User: The target is a MafI family immunity protein from Enterobacteriaceae.

Target sequence: MDIKYKEIEAKLFELIDMLKTCFTQTELDEVIEFIKYNEYGLALDTVIDIIIEEDKKINNDILNMMIKLSNIMNLDSESLNKKMIAYIL

Starting antibody Fv, numbered sequentially along each chain (H: heavy, L: light): VH: QVQLVQSGAEVKKPGSSVKVSCKASGYTFADYLMNWVRQAPGQGLEWMGWILAKFGRKYYNPKFKGRVTITADKSTSTAYMELSSLRSEDTAVYYCARRYLGSGLDYWGQGTTVTVSS VL: DIVMTQSPDSLAVSLGERATINCRSSQSLNYFNGNINLEWYQQKPGQPPKLLIYKVSNRASGVPDRFSGSGSGTDFTLTISSLQAEDVAVYYCFHYWGKRETFGGGTKVEIK

The two are predicted to dock like this:
Amino acid sequence: MDIKYKEIEAKLFELIDMLKTCFTQTELDEVIEFIKYNEYGLALDTVIDIIIEEDKKINNDILNMMIKLSNIMNLDSESLNKKMIAYIL
Amino acid sequence: QVQLVQSGAEVKKPGSSVKVSCKASGYTFADYLMNWVRQAPGQGLEWMGWILAKFGRKYYNPKFKGRVTITADKSTSTAYMELSSLRSEDTAVYYCARRYLGSGLDYWGQGTTVTVSS
Amino acid sequence: DIVMTQSPDSLAVSLGERATINCRSSQSLNYFNGNINLEWYQQKPGQPPKLLIYKVSNRASGVPDRFSGSGSGTDFTLTISSLQAEDVAVYYCFHYWGKRETFGGGTKVEIK
Repeated sequence: MDIKYKEIEAKLFELIDMLKTCFTQTELDEVIEFIKYNEYGLALDTVIDIIIEEDKKINNDILNMMIKLSNIMNLDSESLNKKMIAYIL
Repeated sequence: QVQLVQSGAEVKKPGSSVKVSCKASGYTFADYLMNWVRQAPGQGLEWMGWILAKFGRKYYNPKFKGRVTITADKSTSTAYMELSSLRSEDTAVYYCARRYLGSGLDYWGQGTTVTVSS
Repeated sequence: DIVMTQSPDSLAVSLGERATINCRSSQSLNYFNGNINLEWYQQKPGQPPKLLIYKVSNRASGVPDRFSGSGSGTDFTLTISSLQAEDVAVYYCFHYWGKRETFGGGTKVEIK
């Protein structure tokens, strides 16, 4: 496994830990399952969608980790930021 | 033996809705993504969306935004796709197909022909 | 959005000869997850599609050795090393990442 892939997985689990403040265990288990199958893009997309669907409020540390992950995975971090503005504490 | 059996052919008028079912057997239904893919006559394949029944997680192709609803009933191992506000260009064969996370669409239903005509 | 473009649209190959089908993506599919979610499907007339290849080069169960996949970045190839009569079909490439999934336009393979 490439060092970058280990970094992505580690940051995703760090994000999981941060989300314990506002996600239910069932929601976290869903994201963890996608991580286990190396579906890292889907894992991050699922976090975004749960925040929107359940009207979660997240702090800046969570948002910054999500942006870091989006950048590392070569995804659209501007779109991510626009989607999350309404959900920041 | 894995099987995906879809509901029968439908003839619909423009502006109405259609709901296609896909009954799964031979595997743990809730653990697999169920995808919906359509194919208009003489055309290629077009992904519509999927559901993972274990978590109720679903995603849709934005092309269909607001018109497609995908659901699943774990108790009957059945997935559903409903397409509303039908147009003539929605005339197609609609397929369900399963995916295990990290693998391909390995089993497909037989297809359901939906014809939209006035 | 990523667009998958297949070439050629149609291909005629003599029995026993090599058939080569190309799939090009509008942007690189080299993600940091260690796998490229690029698949190939075969569809015979009146039948649902059948999975041939997943993650660029892995043959699905029961798929003959004459089918192989390769590629990276934006360029991917399905090769049928020795075309058989039963290989007459339309072939589709397919890509997914996160919540987005996209088929190529298809390539019809016929016997010359």

Reply: Every structure here, and every gain, loss or neutral effect, is a computational estimate rather than a measurement.

User: Does the variant with F to P at position L:32 and N to S at L:33 retain, exceed or fall short of the starting design's binding?

Reply: It is predicted to retain it. In CDR-L1, L:F32 lies against target K4, Y5, I8 and I72. Proline keeps K4 and I72 and adds M73, while L:S33 settles against target Y40. Lost and gained packing may balance. The starting design remains the parent sequence.

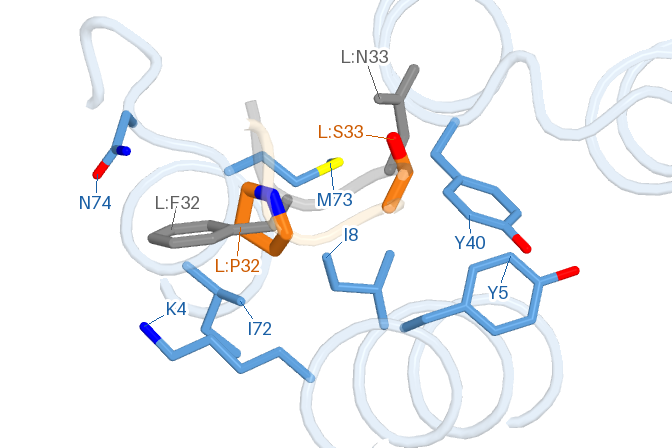
F to P at L:32 and N to S at L:33 near target K4, Y40 and I72, with old side chains gray, new ones orange and target residues blue. Dashes in these pictures mark polar contacts in a single prediction; the description keeps to bonds found in a majority of the models.

User: Is the variant with N to F at L:33 and W to H at L:97 worse at binding than the parent sequence?

Reply: No, it is predicted to be equivalent. L:N33 only grazes target Y5, whereas phenylalanine packs against Y5 and Y40 and hydrogen-bonds to Y5 through its backbone. In CDR-L3, the smaller L:H97 keeps target L75 but loses G41. Neither replacement is kept.

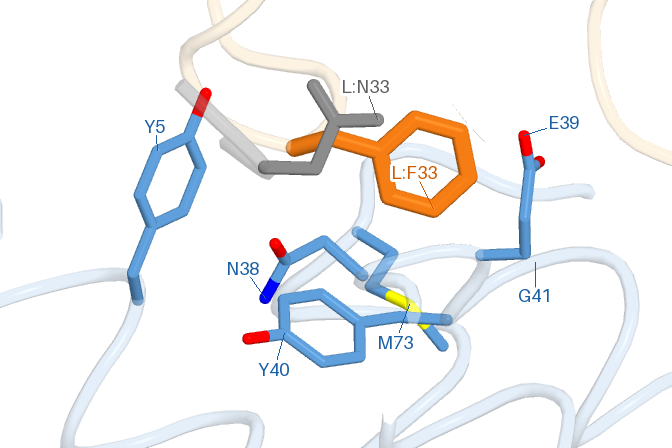
N to F at L:33, with target Y5 and Y40.

User: Gain, loss or no change from F to I at H:55 with L to E at H:101?

Reply: A large predicted loss, with no reliable pose. In the parent sequence, H:F55 in CDR-H2 rests on target E30 and E33, and H:L101 in CDR-H3 on F34 and Y37. A carboxylate probably suits that aromatic patch poorly, but either replacement could be responsible.

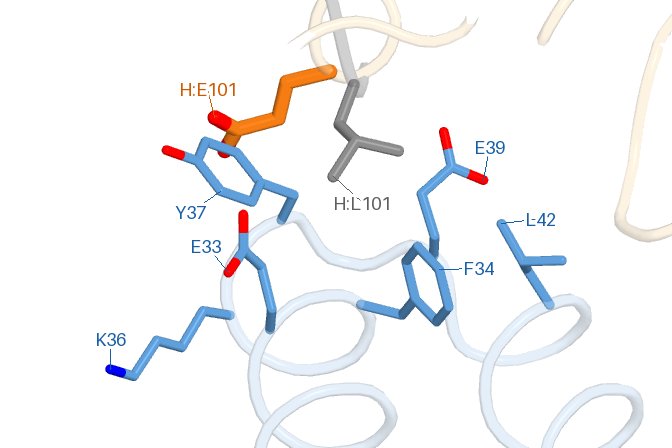
L to E at H:101, overlaid on the earlier pose beside target F34 and Y37.

User: What's the binding outcome of R to P at H:57?

Reply: A large predicted reduction. H:R57 in CDR-H2 forms salt bridges with target E30 and E53. Proline has neither the charge nor the reach for them, and the variant cannot be placed with confidence.

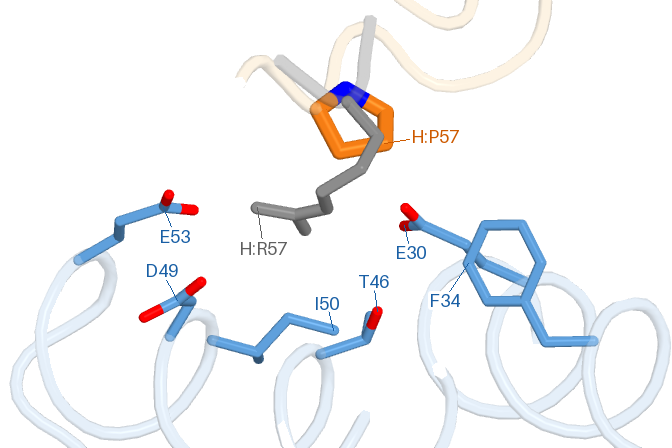
R to P at H:57, overlaid on the earlier pose near target E30 and E53.

User: Classify binding as increased, decreased or unchanged for F to L at H:55 with R to N at H:57.

Reply: Sharply decreased in the prediction, again without a dependable pose. Leucine removes the ring lying on target E30 and E33, and neutral asparagine cannot replace the salt bridges. Their separate effects are unknown.

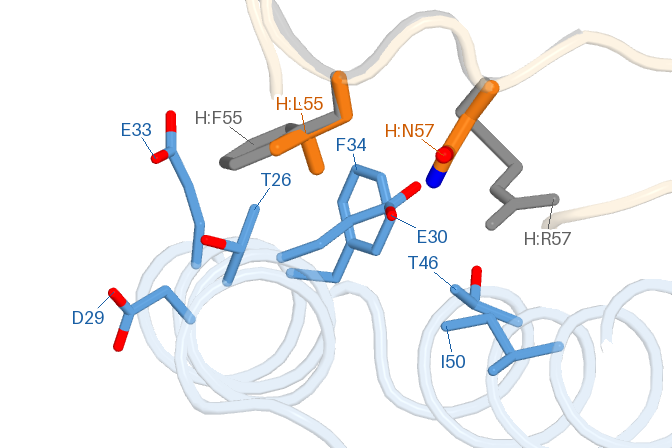
F to L at H:55 and R to N at H:57, overlaid on the earlier pose near target E30 and E33.

User: Does R to M at H:57 retain, exceed or fall short of the parent sequence's binding?

Reply: It is predicted to fall far short, with no trustworthy pose. Methionine is long and flexible like arginine, but uncharged. Together with the proline and asparagine variants, this suggests that target E30 and E53 call for a positive partner.

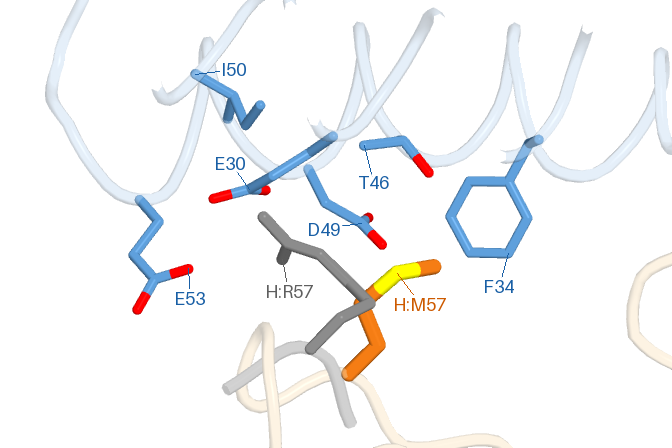
R to M at H:57, with target E30, D49 and E53.

User: Is G to T at L:98 worse for binding?

Reply: No, the prediction is about equal. This CDR-L3 glycine skims target G41, L42 and D45. Threonine packs against L42 and D45, but neighboring L:K99 loses its backbone hydrogen bond to D45, perhaps cancelling the benefit. Glycine stays.

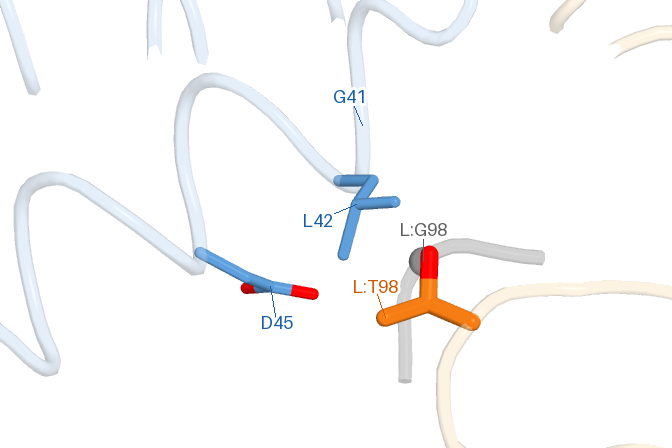
G to T at L:98, with target G41, L42 and D45.

User: Gain, loss or no change from L to R at H:52 with F to S at L:32?

Reply: A predicted loss. In CDR-H2, H:R52 keeps leucine's contact with target F34 and adds a salt bridge to E33. However, L:S32 gives up all of phenylalanine's packing around target Y5 and I72, and H:G102 loses its backbone hydrogen bond to E39. The new charge pair apparently cannot compensate.

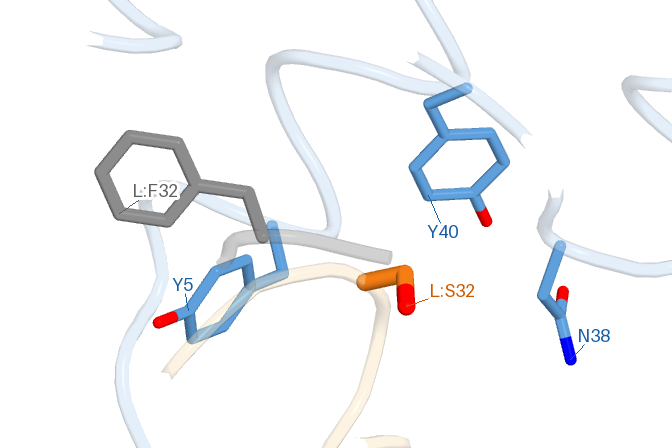
F to S at L:32, with the old binder overlaid on the new pose near target Y5, N38 and Y40.

User: What's the binding outcome of W to Y at H:50 with F to G at H:55?

Reply: A steep predicted reduction, leaving the pose uncertain. H:W50 in CDR-H2 normally packs against target L42. Tyrosine puts a hydroxyl near that nonpolar contact, while glycine removes the side chain covering E30 and E33. Either could be costly.

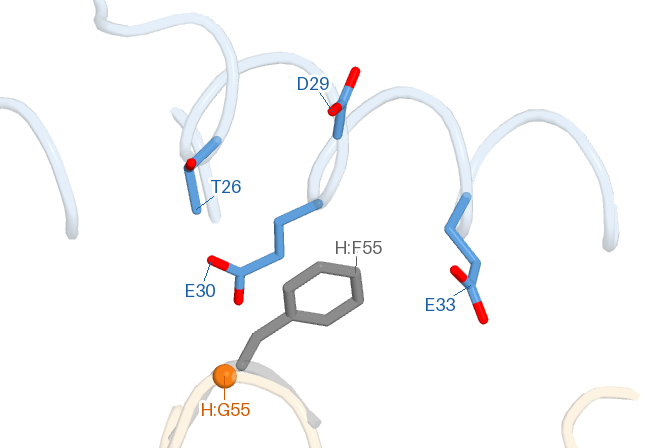
F to G at H:55, overlaid on the earlier pose near target E30 and E33.

User: Classify G to P at H:102 as increasing, decreasing or not changing binding.

Reply: Predicted binding is essentially unchanged. This CDR-H3 glycine makes a backbone hydrogen bond to target E39. Proline, which lacks a backbone NH, packs against Y37 instead. H:Y100 loses its Y37 contacts and L:K99 its backbone bond to D45, so the contacts alone do not explain the tie. The parent sequence stands.

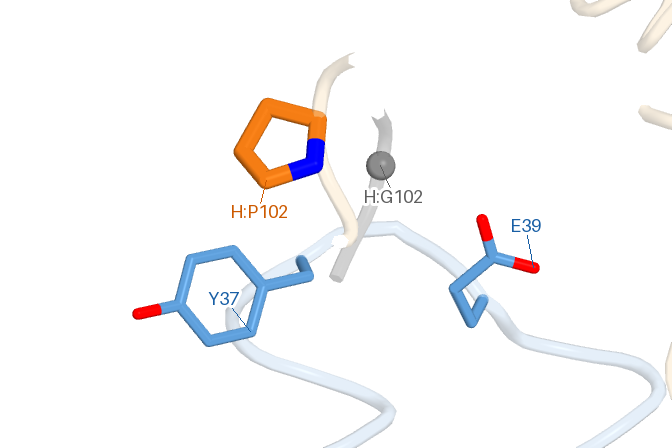
G to P at H:102, with target Y37 and E39.

User: Does G to Y at H:102 retain, exceed or fall short of the parent sequence's binding?

Reply: It falls short in the prediction. Tyrosine contacts target N38 and loses the E39 bond. Proline loses that bond without penalty, so the ring's bulk may be the better explanation.

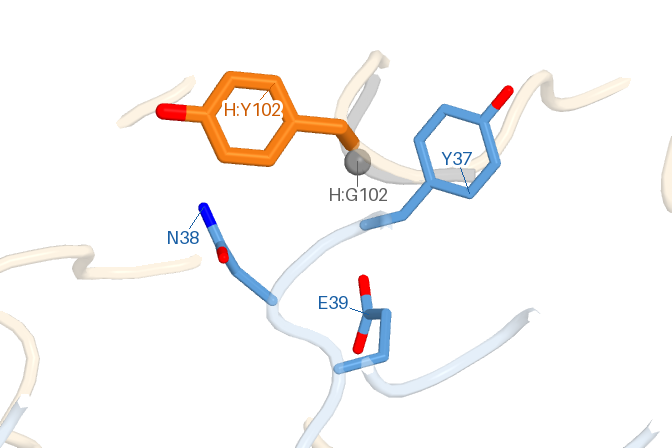
G to Y at H:102, with target Y37, N38 and E39.

User: Is G to P at L:34 worse for binding?

Reply: No, it is predicted to be far better. Glycine has no lasting target contact, whereas proline packs against Y5, N38 and Y40. L:F32 gains target G41 and L75, and L:N33 hydrogen-bonds to E39, although H:G102 and L:Y96 lose their bonds to it and L:W97 leaves G41. Proline plausibly both adds surface and stiffens CDR-L1 in a useful shape. This becomes the parent sequence.

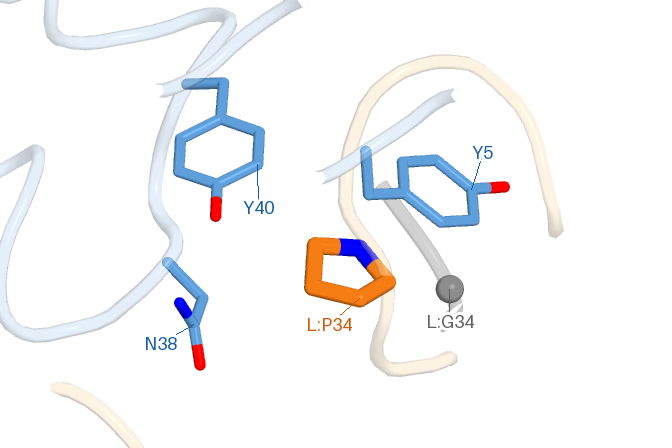
G to P at L:34, with target Y5, N38 and Y40.

User: Gain, loss or no change from Y to F at H:100 with W to F at L:97?

Reply: No predicted change. H:F100 in CDR-H3 still packs against target Y37 but cannot hydrogen-bond to it. L:W97 now only brushes target E39, while phenylalanine lies against G41 and L75. The effects may offset, and the pair is not kept.

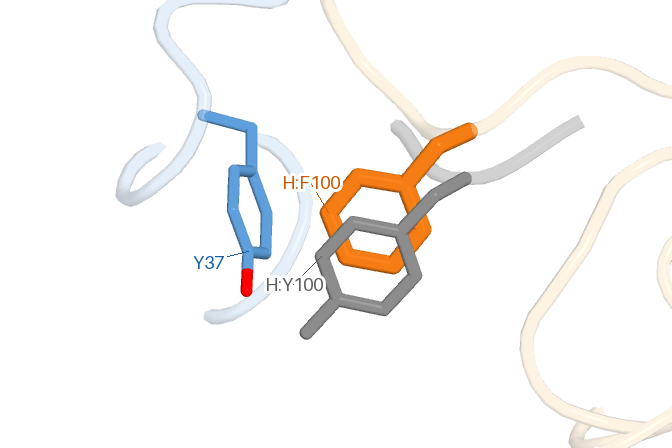
Y to F at H:100, with target Y37.

User: What's the binding outcome of Y to F at both H:59 and L:31?

Reply: A predicted reduction. In CDR-H2, H:F59 loses tyrosine's hydrogen bond to target D49 but packs against L42, D45 and D49, and H:R57 gains a salt bridge to D49. L:F31 loses a backbone bond to target Y5, while L:F32 leaves G41 and M73. A loosened CDR-L1 may be the cause, though neither replacement is isolated.

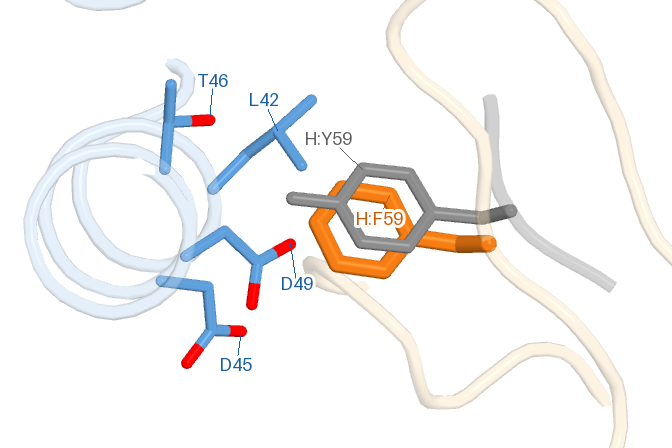
Y to F at H:59, with target L42, D45 and D49.

User: Classify the effect on binding of F to A at H:55 with Y to G at L:31.

Reply: Decreased, by prediction. H:F55 spans target D29, E30 and E33 in this parent sequence, and alanine reaches only E30. L:G31 still has a backbone bond to target Y5, but L:F32 slips off G41 and L75. Reduced packing in either loop could account for it.

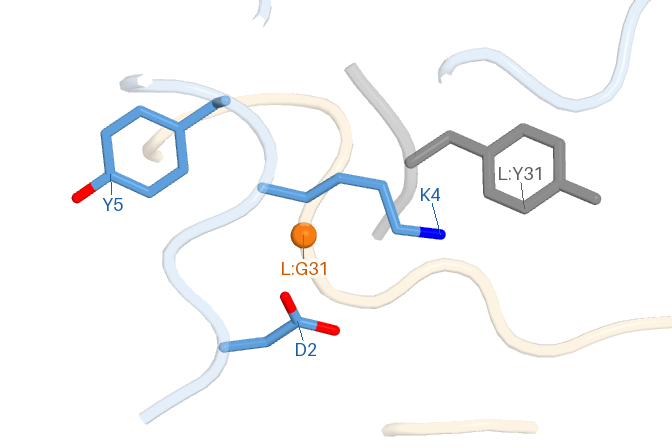
Y to G at L:31, with the old binder overlaid on the new pose near target D2, K4 and Y5.

User: Does F to L at H:55 with N to R at L:35 retain, exceed or fall short of the parent sequence's binding?

Reply: It is predicted to fall far short. H:L55 keeps target E30 and gains F34 but loses D29 and E33. L:R35, like asparagine, scarcely reaches target N38, and elsewhere in CDR-L1, L:Y31 loses its bond to Y5. Every variant lacking H:F55 fares worse, which suggests the ring matters, although each carries a second replacement.

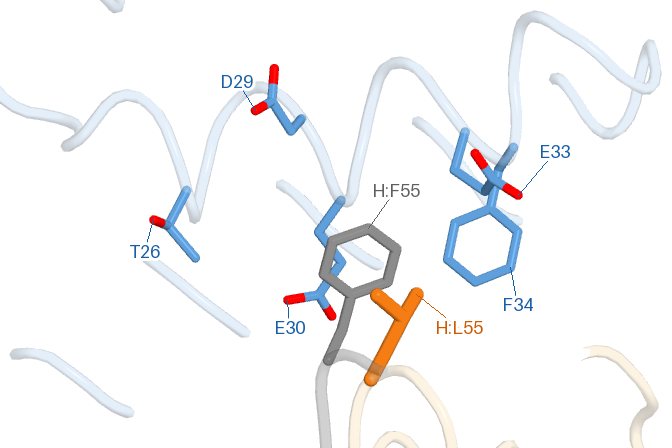
F to L at H:55, with target D29, E30, E33 and F34.

User: Is W to F at both H:50 and L:97 worse for binding?

Reply: No, it is predicted to be better. The pose shifts, and L:F97 nestles against target Y40, G41, M73 and L75, none of which tryptophan packs against in the parent sequence. H:F50 has only a slight hold on L42, but H:F55 gains target F34 and H:Y59 gains D45, while CDR-L1 sheds some contacts. The smaller rings may let the antibody reseat. Since L:F97 brings no gain alongside H:F100, the credit stays with the pair, and both join the parent sequence.

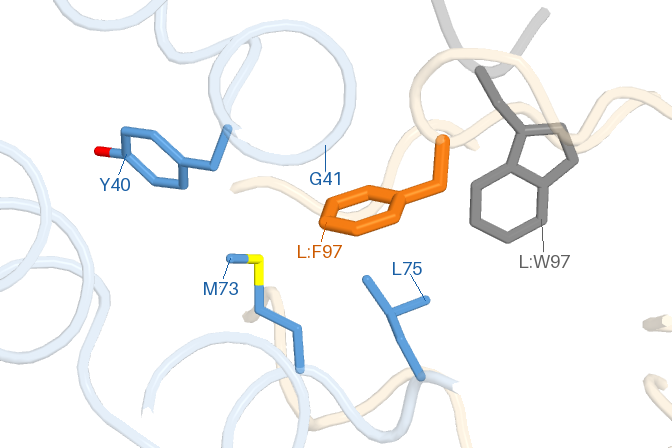
W to F at L:97, with target Y40, G41, M73 and L75.

User: Gain, loss or no change from Y to F at both H:59 and H:100?

Reply: A predicted gain. H:F59 gives up hydrogen bonds to target D49 and the D45 backbone, and H:F100 gives up one to Y37, but both keep their packing. H:F50 regains L42, and H:R57 adds a salt bridge to D49. Removing the H:59 hydroxyl may free D49 for arginine. That bridge also appears in the weaker variant with L:F31, so the benefit seems to depend on context. Both replacements are kept.

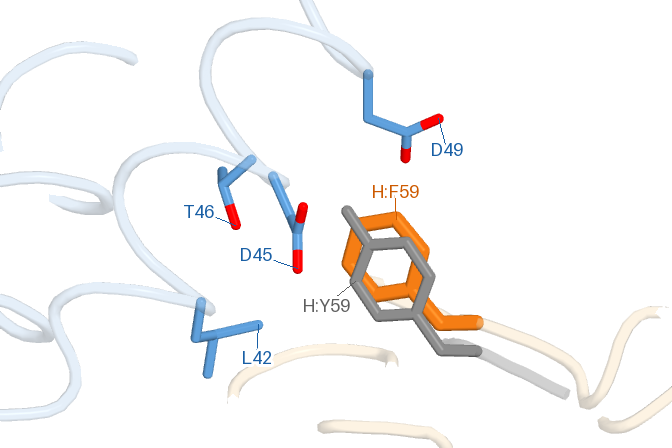
Y to F at H:59, with target L42, D45 and D49.

User: Which design is best overall, and what does this target want from a binder?

Reply: The best combines L:P34, L:F97, H:F50, H:F59 and H:F100. It has a confidently modelled interface and far better predicted binding than the start.

Final sequence: VH: QVQLVQSGAEVKKPGSSVKVSCKASGYTFADYLMNWVRQAPGQGLEWMGFILAKFGRKFYNPKFKGRVTITADKSTSTAYMELSSLRSEDTAVYYCARRFLGSGLDYWGQGTTVTVSS VL: DIVMTQSPDSLAVSLGERATINCRSSQSLNYFNPNINLEWYQQKPGQPPKLLIYKVSNRASGVPDRFSGSGSGTDFTLTISSLQAEDVAVYYCFHYFGKRETFGGGTKVEIK

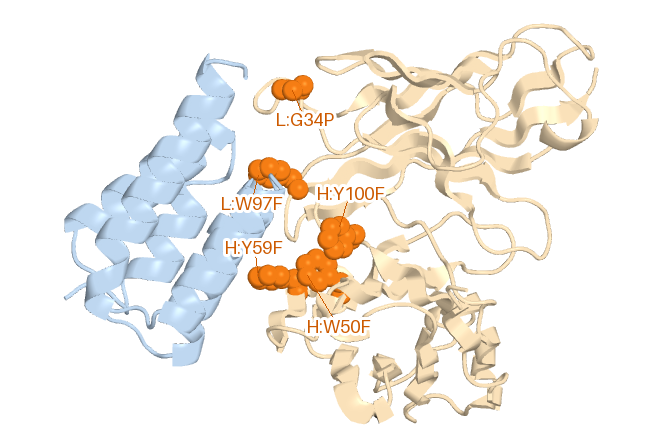
The final complex, with the target pale blue, the binder pale orange and side chains that differ from the start as orange spheres.

The predictions favor positive charge facing the target's acidic residues, above all H:R57 at E30, D49 and E53. H:K54 also pairs with E33 and L:R100 with D45, though neither is varied. Alongside these, they favor nonpolar packing: H:F55 over target E30, E33 and F34, H:L52 on F34, H:L101 and H:F100 on Y37, H:F50 and H:F59 on L42, and L:F97 against Y40, G41, M73 and L75. Proline at L:34 gives the clearest single gain, perhaps through loop shape, since it is not among the final design's main contacts.

They disfavor a neutral residue at H:57 and a bulky ring at H:102, where glycine hydrogen-bonds to target E39. Less certainly, because the replacements come in pairs, they disfavor losing the H:55 ring, an acid at H:101, serine at L:32 and changes at L:31.